# Substitutions in a nanobody against a *Naumovozyma* glutaredoxin domain-containing protein

The target was a glutaredoxin domain-containing protein from *Naumovozyma*.

Target sequence: MHIPENLRLVLIIIFFTVLYYHRHKKENKMVAQETIDYVQKLIKENKIIVFAKSYCPYSIATRRTLFNDCKVPQSKALVLELDLMQDGQEIQQALLAINGQKTVPHVYIAGEFIGGNHELQQIFQSGELQKKLAPILA

Starting nanobody (VHH), numbered sequentially along the chain: QVQLVESGGGLVQPGGSLRLSCAASGFTFSDYAMNWYRQVPGQGLEWVTSIFPDGFTLYADSVKGRFTVSRDNPKSTVSLQMNSLKPEDTGVYYCMAISESNGGEKHWGQGTQVTVSS

Co-folded model of the target and the binder:
């Protein structure tokens, strides 16, 4: 059975309309200003804060670098495992709005956004991480 | 297409050993952290071990000293040597590939069953 040309065009239009809708729905997911304000307050109030996921290997490597390699006491850092939190998805959307990073971990030291594990490892290898941590650990 | 295919699972007695393998295709293997997870009956998904592109390894406390992860970048394979197996190691073992540079997209295998029982 041949598909008439006008039906092919409709199906093509529907296909691209569905793709466009899914793309824009994903990109336009609403982020509550209240959540953004909450996350920014957490960042200001905690000298070391890591937004992580418990399954994420890069989040695990970040925790190892901070707590094992740099000897940060657990009492001096807040680690939020977003996958174990009821509001974890909202927090991650807020972080994307705040700093532009889509993936975990998000590392903040003294209010400064370090980035993810890649950026943390770079400043660890250069010695810059240890310098940023020194005032906190003193 | 990205594929991860696990093999090497089976039935083993407590104290025994198994070697799992995960064959990868459809992506640049050397750029990815390779990971093993397990689904234990009556429990959620549990991270077991990771091996990073540079060869660095991490292990869950429950398997440290008994399990060894390794990778062969030319063959695009990751392996998990499991020694001194216990009944609590029973589960479906999944291979997972992830790269920080591609938005954190994860690729999962279909799993291989490991059963530790008398």
């Amino acid at each position: 059975m041949h598909i008439p040309e006008n039906l092919r065009l409709v199906l093509i239009i529907i296909f691209f309309t569905v793709l466009y809708y899914h793309r824009h729905k994903k990109e336009n997911k609403m982020v509550a200003q209240e959540t953004i304000d909450y996350v920014q307050k957490l960042i200001k109030e905690n000298k070391i804060i890591v937004f992580a996921k418990s399954y994420c290997p890069y989040s695990i490597a970040t925790r190892r670098t901070l707590f094992n390699d740099c000897k940060v006491p657990q009492s001096k850092a807040l680690v939020l495992e977003l996958d174990l939190m009821q509001d974890g998805q909202e927090i991650q959307q807020a972080l994307l709005a705040i700093n532009g990073q889509k993936t975990v971990p998000h590392v903040y030291i003294a209010g400064e956004f370090i980035g993810g594990n890649h950026e943390l490892q770079q400043i660890f290898q250069s010695g810059e991480l240890q310098k940023k941590l020194a005032p906190i650990l003193a | 297409q990205v594929q991860l295919v696990e093999s090497g699972g089976g039935l083993v007695q407590p104290g025994g050993s198994l070697r799992l393998s995960c064959a990868a295709s459809g992506f640049t293997f050397s750029d990815y952290a390779m990971n093993w997870y397990r689904q234990v009956p009556g429990q959620g998904l549990e991270w077991v071990t990771s091996i990073f592109p540079d060869g660095f390894t991490l292990y869950a406390d429950s398997v440290k000293g008994r399990f060894t992860v390794s990778r062969d970048n030319p063959k695009s394979t990751v392996s998990l040597q499991m020694n001194s197996l216990k009944p609590e190691d029973t589960g479906v073992y999944y291979c997972m590939a992830i790269s920080e540079s591609n938005g954190g997209e994860k690729h999962w295998g279909q799993g291989t069953q490991v059963t530790v029982s008398s």

All structures and binding outcomes described here were computed rather than measured.

## Step 1: F52→L, F56→N, L58→R and G103→V

The binder carrying these substitutions was predicted to fall far short of its parent, the starting design. In the parent's CDR2, F52 lay against target P57 and Y58, and L58 against target A61, all helical residues. Binder F56 had no stable contact, and G103 in CDR3 only grazed target T103. The variant could not be placed reliably on the target, so disrupted packing against the helix remained only a possible explanation.

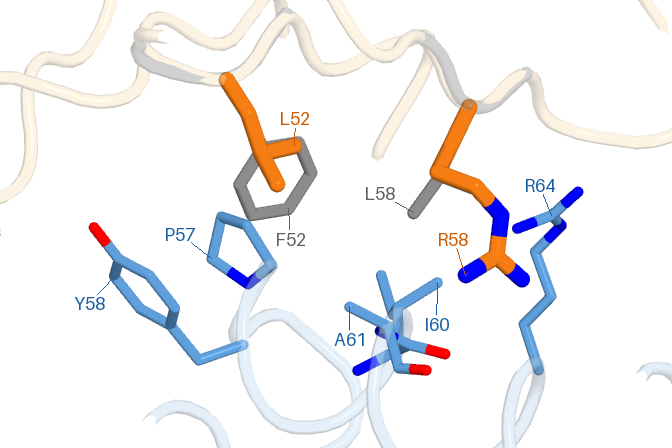
Binder L58→R and F52→L overlaid on the parent's pose, with old side chains gray, new ones orange, and target P57, Y58, I60, A61 and R64 blue. In every panel, a dashed line is a polar contact in that particular model; a bond that most other predictions lack is treated as absent in the text.

## Step 2: L58→G, E100→I, G103→A and G104→K

These substitutions pushed predicted binding sharply downward. In the parent, E100 of CDR3 rested against target Y58 and N117 and hydrogen-bonded to the backbone of target N117 and H118. An isoleucine side chain cannot form such bonds, and glycine at binder position 58 removed the side chain that met target A61. Both CDR3 glycines had only brushed target T103. No dependable pose emerged to separate these effects.

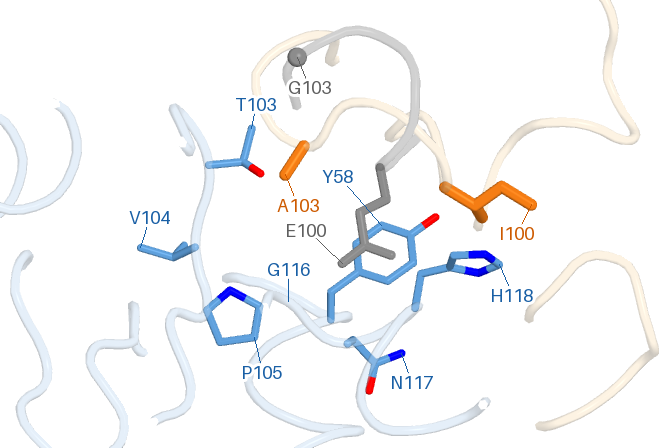
Binder E100→I and G103→A overlaid on the parent's pose, near target Y58, T103, N117 and H118.

## Step 3: L58→G, I98→V, S99→D and E100→L

In this variant, modelled recognition of the target was far poorer, and its placement was uncertain. The binder again lost its L58 side chain and E100 carboxylate. Valine also shortened CDR3 residue I98, which had covered target P57 and Y58, while aspartate put a charge where S99 had skimmed target Y58. Any of these changes could have contributed.

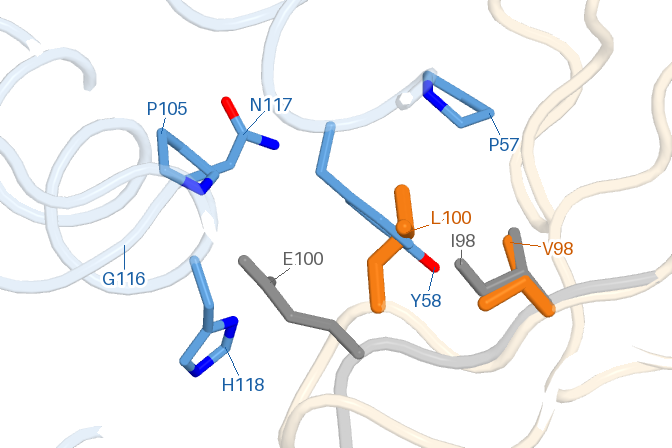
Binder E100→L and I98→V overlaid on the parent's pose, near target P57, Y58, N117 and H118.

## Step 4: F56→Y and I98→M

The binder carrying this pair outperformed the starting design in predicted binding and became the parent. M98 kept the isoleucine's contacts with target P57 and Y58, reached target C56, and formed a backbone hydrogen bond to target Y58. The longer, unbranched methionine may have fitted this surface more easily. In CDR2, Y56 hydrogen-bonded to target R64, where phenylalanine had made no lasting contact, and binder L58 also gained contact with that arginine. Neither substitution could be credited alone.

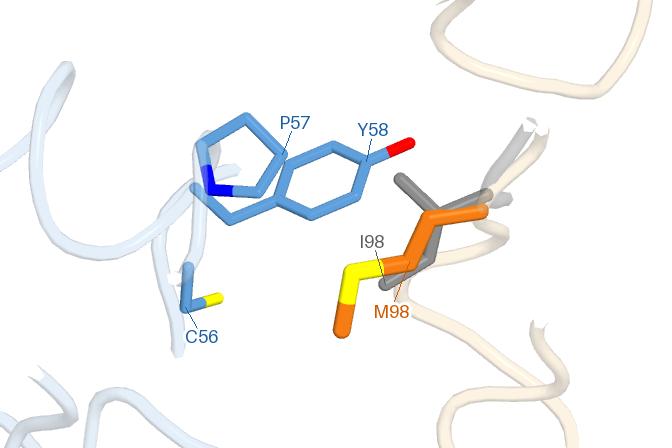
Binder I98→M beside target C56, P57 and Y58.

## Step 5: A33→S and T57→I

Together, these substitutions moved predicted binding upward, and both were carried forward. In CDR1, S33 preserved the alanine's packing against target Y58 and added a hydrogen bond to it, although binder E100 lost a backbone hydrogen bond to the same tyrosine. Binder position 57 in CDR2 had no persistent contact before or after. The serine hydroxyl, a polar partner with little bulk, was the likelier source of the gain, but it was not tested alone.

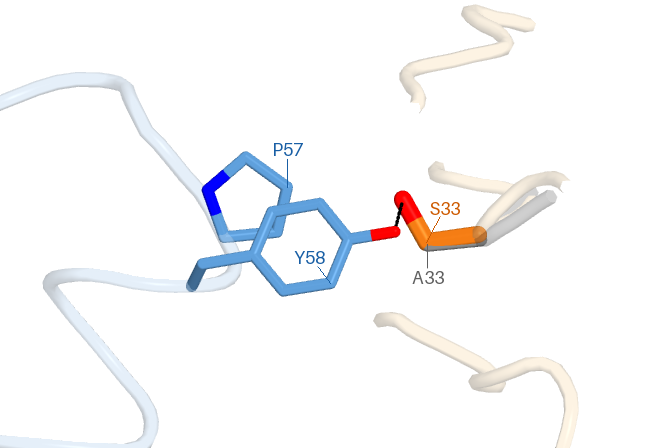
Binder A33→S beside target P57 and Y58.

## Step 6: F52→I and G103→V

Computed recognition was much poorer in this variant, which had no reliable pose. The parent's F52 ring spanned target P57, Y58 and A61, a surface that a smaller, branched isoleucine might cover less well. Binder G103 scarcely met target T103, but valine there could have restricted the shape of CDR3.

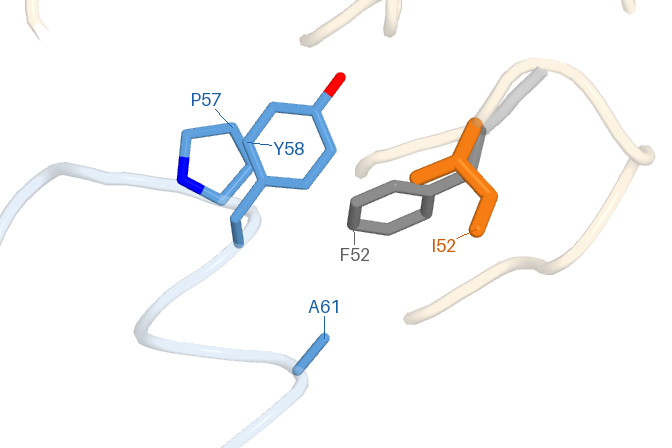
Binder F52→I overlaid on the parent's pose, near target P57, Y58 and A61.

## Step 7: P53→F, Y59→W, M98→A and E100→T

This binder was predicted to underperform the parent by a wide margin. Alanine removed most of the M98 side chain, which had lain across target C56, P57 and Y58, and threonine probably lacked the reach of E100 toward target N117 and H118. In CDR2, larger residues replaced P53, which had grazed target Y58, and Y59, which had made a backbone hydrogen bond to target R64. The new contacts could not be established.

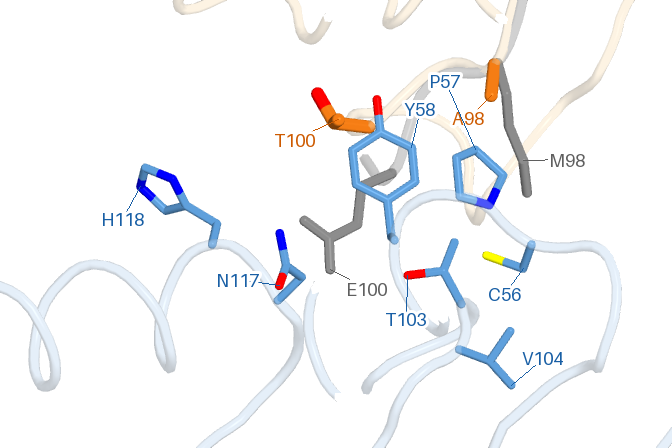
Binder E100→T and M98→A overlaid on the parent's pose, near target C56, P57, Y58, N117 and H118.

## Step 8: S33→L and E100→I

These substitutions drove expected binding steeply downward and left the pose unresolved. Each exchanged a hydrogen-bonding side chain for a hydrocarbon: S33 had bonded to target Y58, and E100 to the backbone of target N117 and H118. The result suggested that added hydrophobicity could not replace these polar interactions.

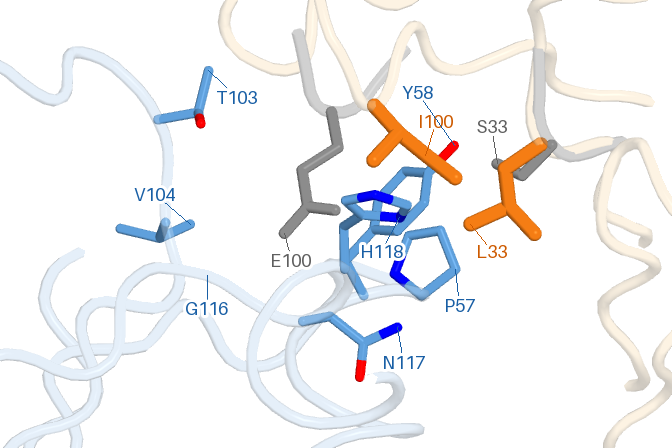
Binder E100→I and S33→L overlaid on the parent's pose, near target P57, Y58, N117 and H118.

## Step 9: S33→M and M98→I

In this variant, predicted recognition was far weaker, and the binder shifted on the target. M33 touched target P57 instead of bonding to target Y58, while I98 lost the contact with target C56 and the backbone bond to target Y58. Binder F52 moved from target P57 and Y58 toward I60 and R64, and binder N35 lost target P57. Since isoleucine had been accommodated in the starting design, bulk at position 33 plausibly caused the displacement.

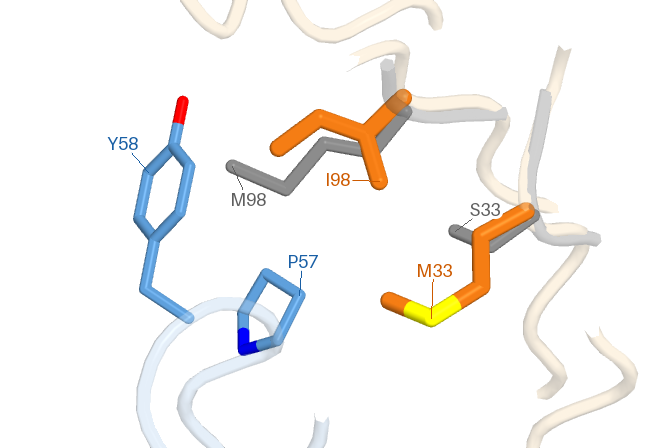
Binder M98→I and S33→M near target P57 and Y58, with the parent overlaid on the new pose.

## Step 10: F52→I and M96→E

The binder carrying this pair fell well below the parent in modelled binding. I52 retained target P57 but lost target Y58 and A61. In CDR3, M96 had lightly touched target P57, whereas E96 made no stable contact, perhaps because a charge suited the nonpolar proline poorly. Binder S33 lost its hydrogen bond to target Y58, and framework Y37 its bond to the backbone of target Y55. New packing by binder S50, P53 and Y56 did not compensate.

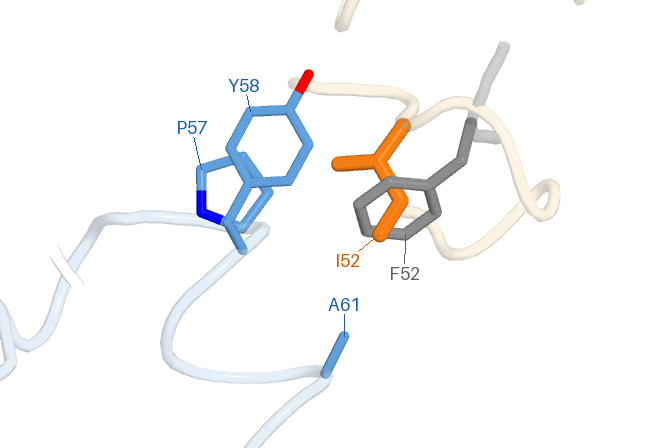
Binder F52→I beside target P57, Y58 and A61.

## Step 11: S33→V and G104→S

These substitutions lowered predicted binding greatly. Valine lacked the hydroxyl with which S33 could bond to target Y58, and serine replaced a flexible CDR3 glycine that had only brushed target T103. Without a trustworthy pose, a lost bond could not be distinguished from crowding or an altered loop.

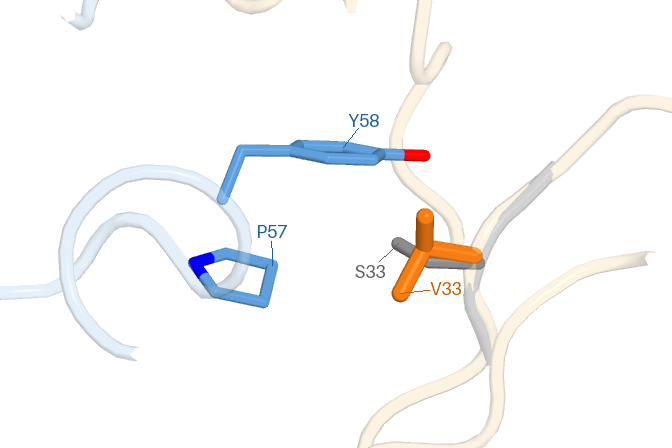
Binder S33→V overlaid on the parent's pose, near target P57 and Y58.

## Step 12: L58→I and G104→F

Recognition of the target was computed to be far poorer in this variant. Binder I58 met target I60, A61 and R64, just as leucine had. F104 went well beyond the glycine's marginal contact, lying against target C56, Y58 and T103. However, binder E100 lost its packing against target N117 and its bonds to the backbone of target N117 and H118. The new ring may have rearranged CDR3, gaining contacts at the expense of more valuable ones.

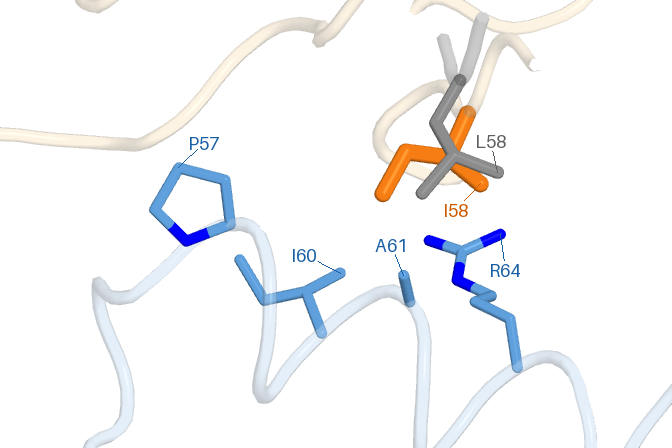
Binder L58→I beside target P57, I60, A61 and R64.

## Step 13: S33→G, F52→V, Y56→M and K106→Y

This binder was expected to bind far less well than the parent, and no convincing pose was obtained. It gave up the S33 hydroxyl at target Y58, the F52 ring on the target helix, and the CDR3 lysine that had packed against and hydrogen-bonded to target loop residue Y55. The parent's Y56 by then only skimmed target A61 and D69, so its replacement may have mattered less.

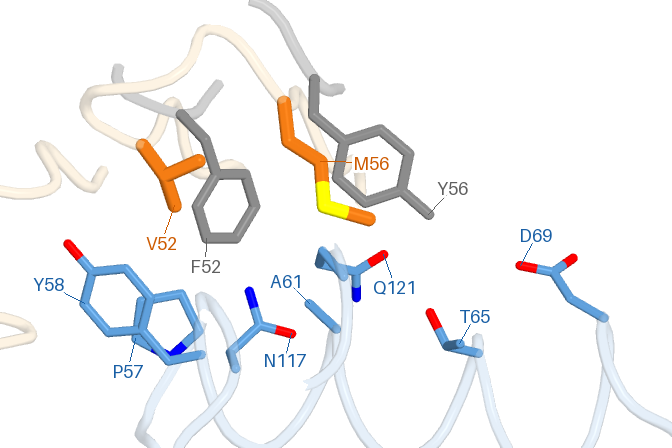
Binder F52→V and Y56→M with target P57, Y58, A61 and D69.

## Step 14: Y32→W and K106→F

This pair pushed predicted binding downward. Binder position 32 in CDR1 made only glancing contact with target Y58, whichever ring it carried. F106 lost both the hydrogen bond and the packing that lysine had made with target Y55, and binder E100 no longer rested against target N117. A flexible side chain with a polar tip appeared to suit target Y55 better than another aromatic ring.

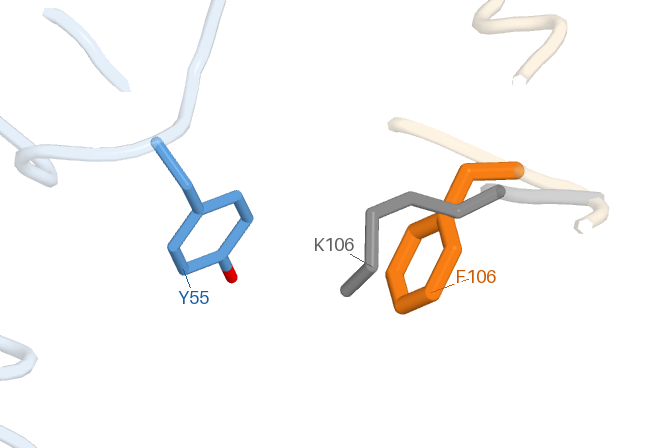
Binder K106→F with target Y55.

## Step 15: D54→N, S99→A, S101→L and N102→L

In this variant, modelled recognition was better, and it became the parent. In CDR3, L101 settled against target H118, where serine had made no steady contact, and neighbouring E100 gained contact with target G116. Binder A99 grazed target Y58 as serine had, while binder positions 54 and 102 remained without stable contacts. Leucine against the histidine offered the most direct explanation, although its contribution was not isolated.

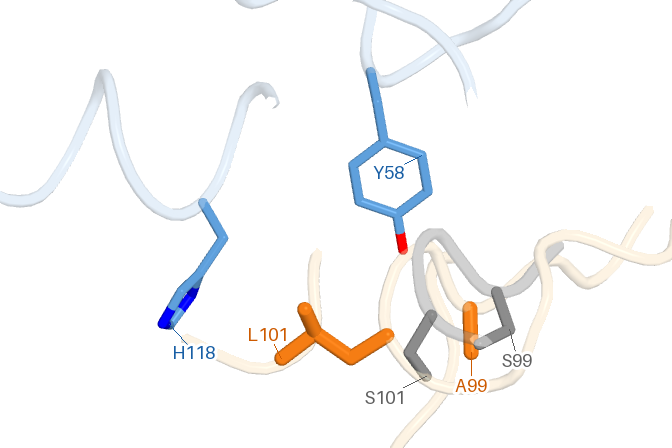
Binder S99→A and S101→L with target Y58 and H118.

## Step 16: S33→A and E100→D

The binder carrying these substitutions greatly underperformed the parent in predicted binding. A33 still touched target Y58 but no longer hydrogen-bonded to it. D100 also kept target Y58, yet lost the packing against target G116 and N117 and the bonds to the backbone of target N117 and H118. Binder M96 lost target P57 as well. Because aspartate retains the charge but is one methylene shorter, reach appeared to matter at position 100.

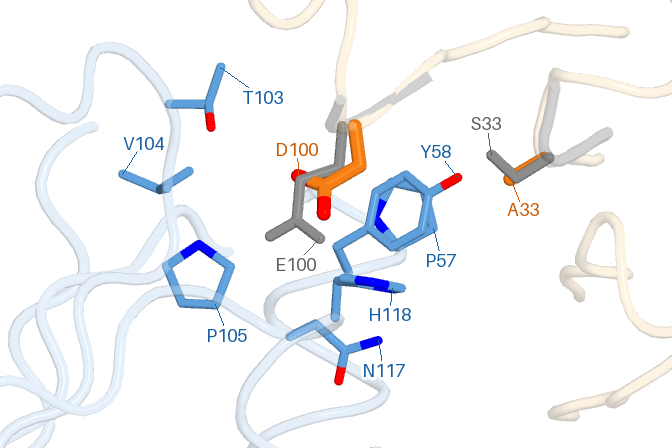
Binder E100→D and S33→A with target P57, Y58, N117 and H118.

## The final design and the target's preferences

The best design came from step 15 and was predicted to bind far better than the starting nanobody. It carried A33→S, D54→N, F56→Y, T57→I, I98→M, S99→A, S101→L and N102→L.

Final sequence: QVQLVESGGGLVQPGGSLRLSCAASGFTFSDYSMNWYRQVPGQGLEWVTSIFPNGYILYADSVKGRFTVSRDNPKSTVSLQMNSLKPEDTGVYYCMAMAELLGGEKHWGQGTQVTVSS

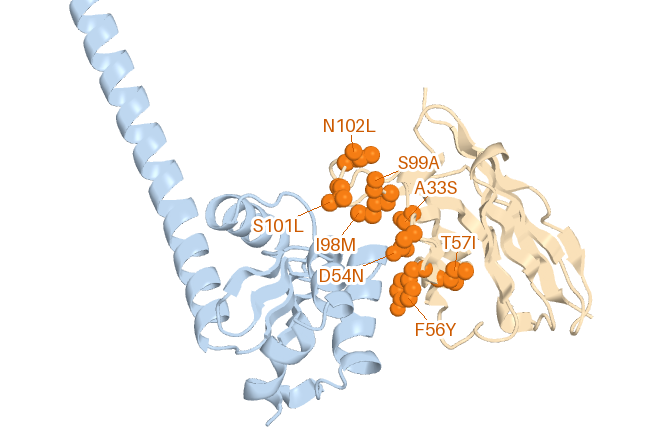
The whole final complex, with the target pale blue, the binder pale orange, and side chains that differ from the start as orange spheres.

The predictions favored a binder that fitted closely around target P57 and Y58, using a small hydrogen-bonding serine at position 33, an aromatic ring at 52 and a flexible methionine at 98, supported by N35 and M96. Along the target helix, hydrophobic binder residues W47 and L58 together covered target I60, A61 and R64, and binder Y59 added a backbone bond to that arginine. Target Y55 was engaged by binder Y37 and K106, each combining packing with hydrogen bonding. At target N117 and H118, the models favored a glutamate at binder position 100, long enough to reach the backbone, with a leucine beside it at 101.

The predictions disfavored designs with larger hydrophobic residues at binder position 33, aliphatic residues at 52, a negative charge at 96, shorter side chains at 98, shorter or nonpolar ones at 100, aromatic rings at 106, or replacements for G103 and G104. Because substitutions were always made in combination, each of these preferences remained an inference.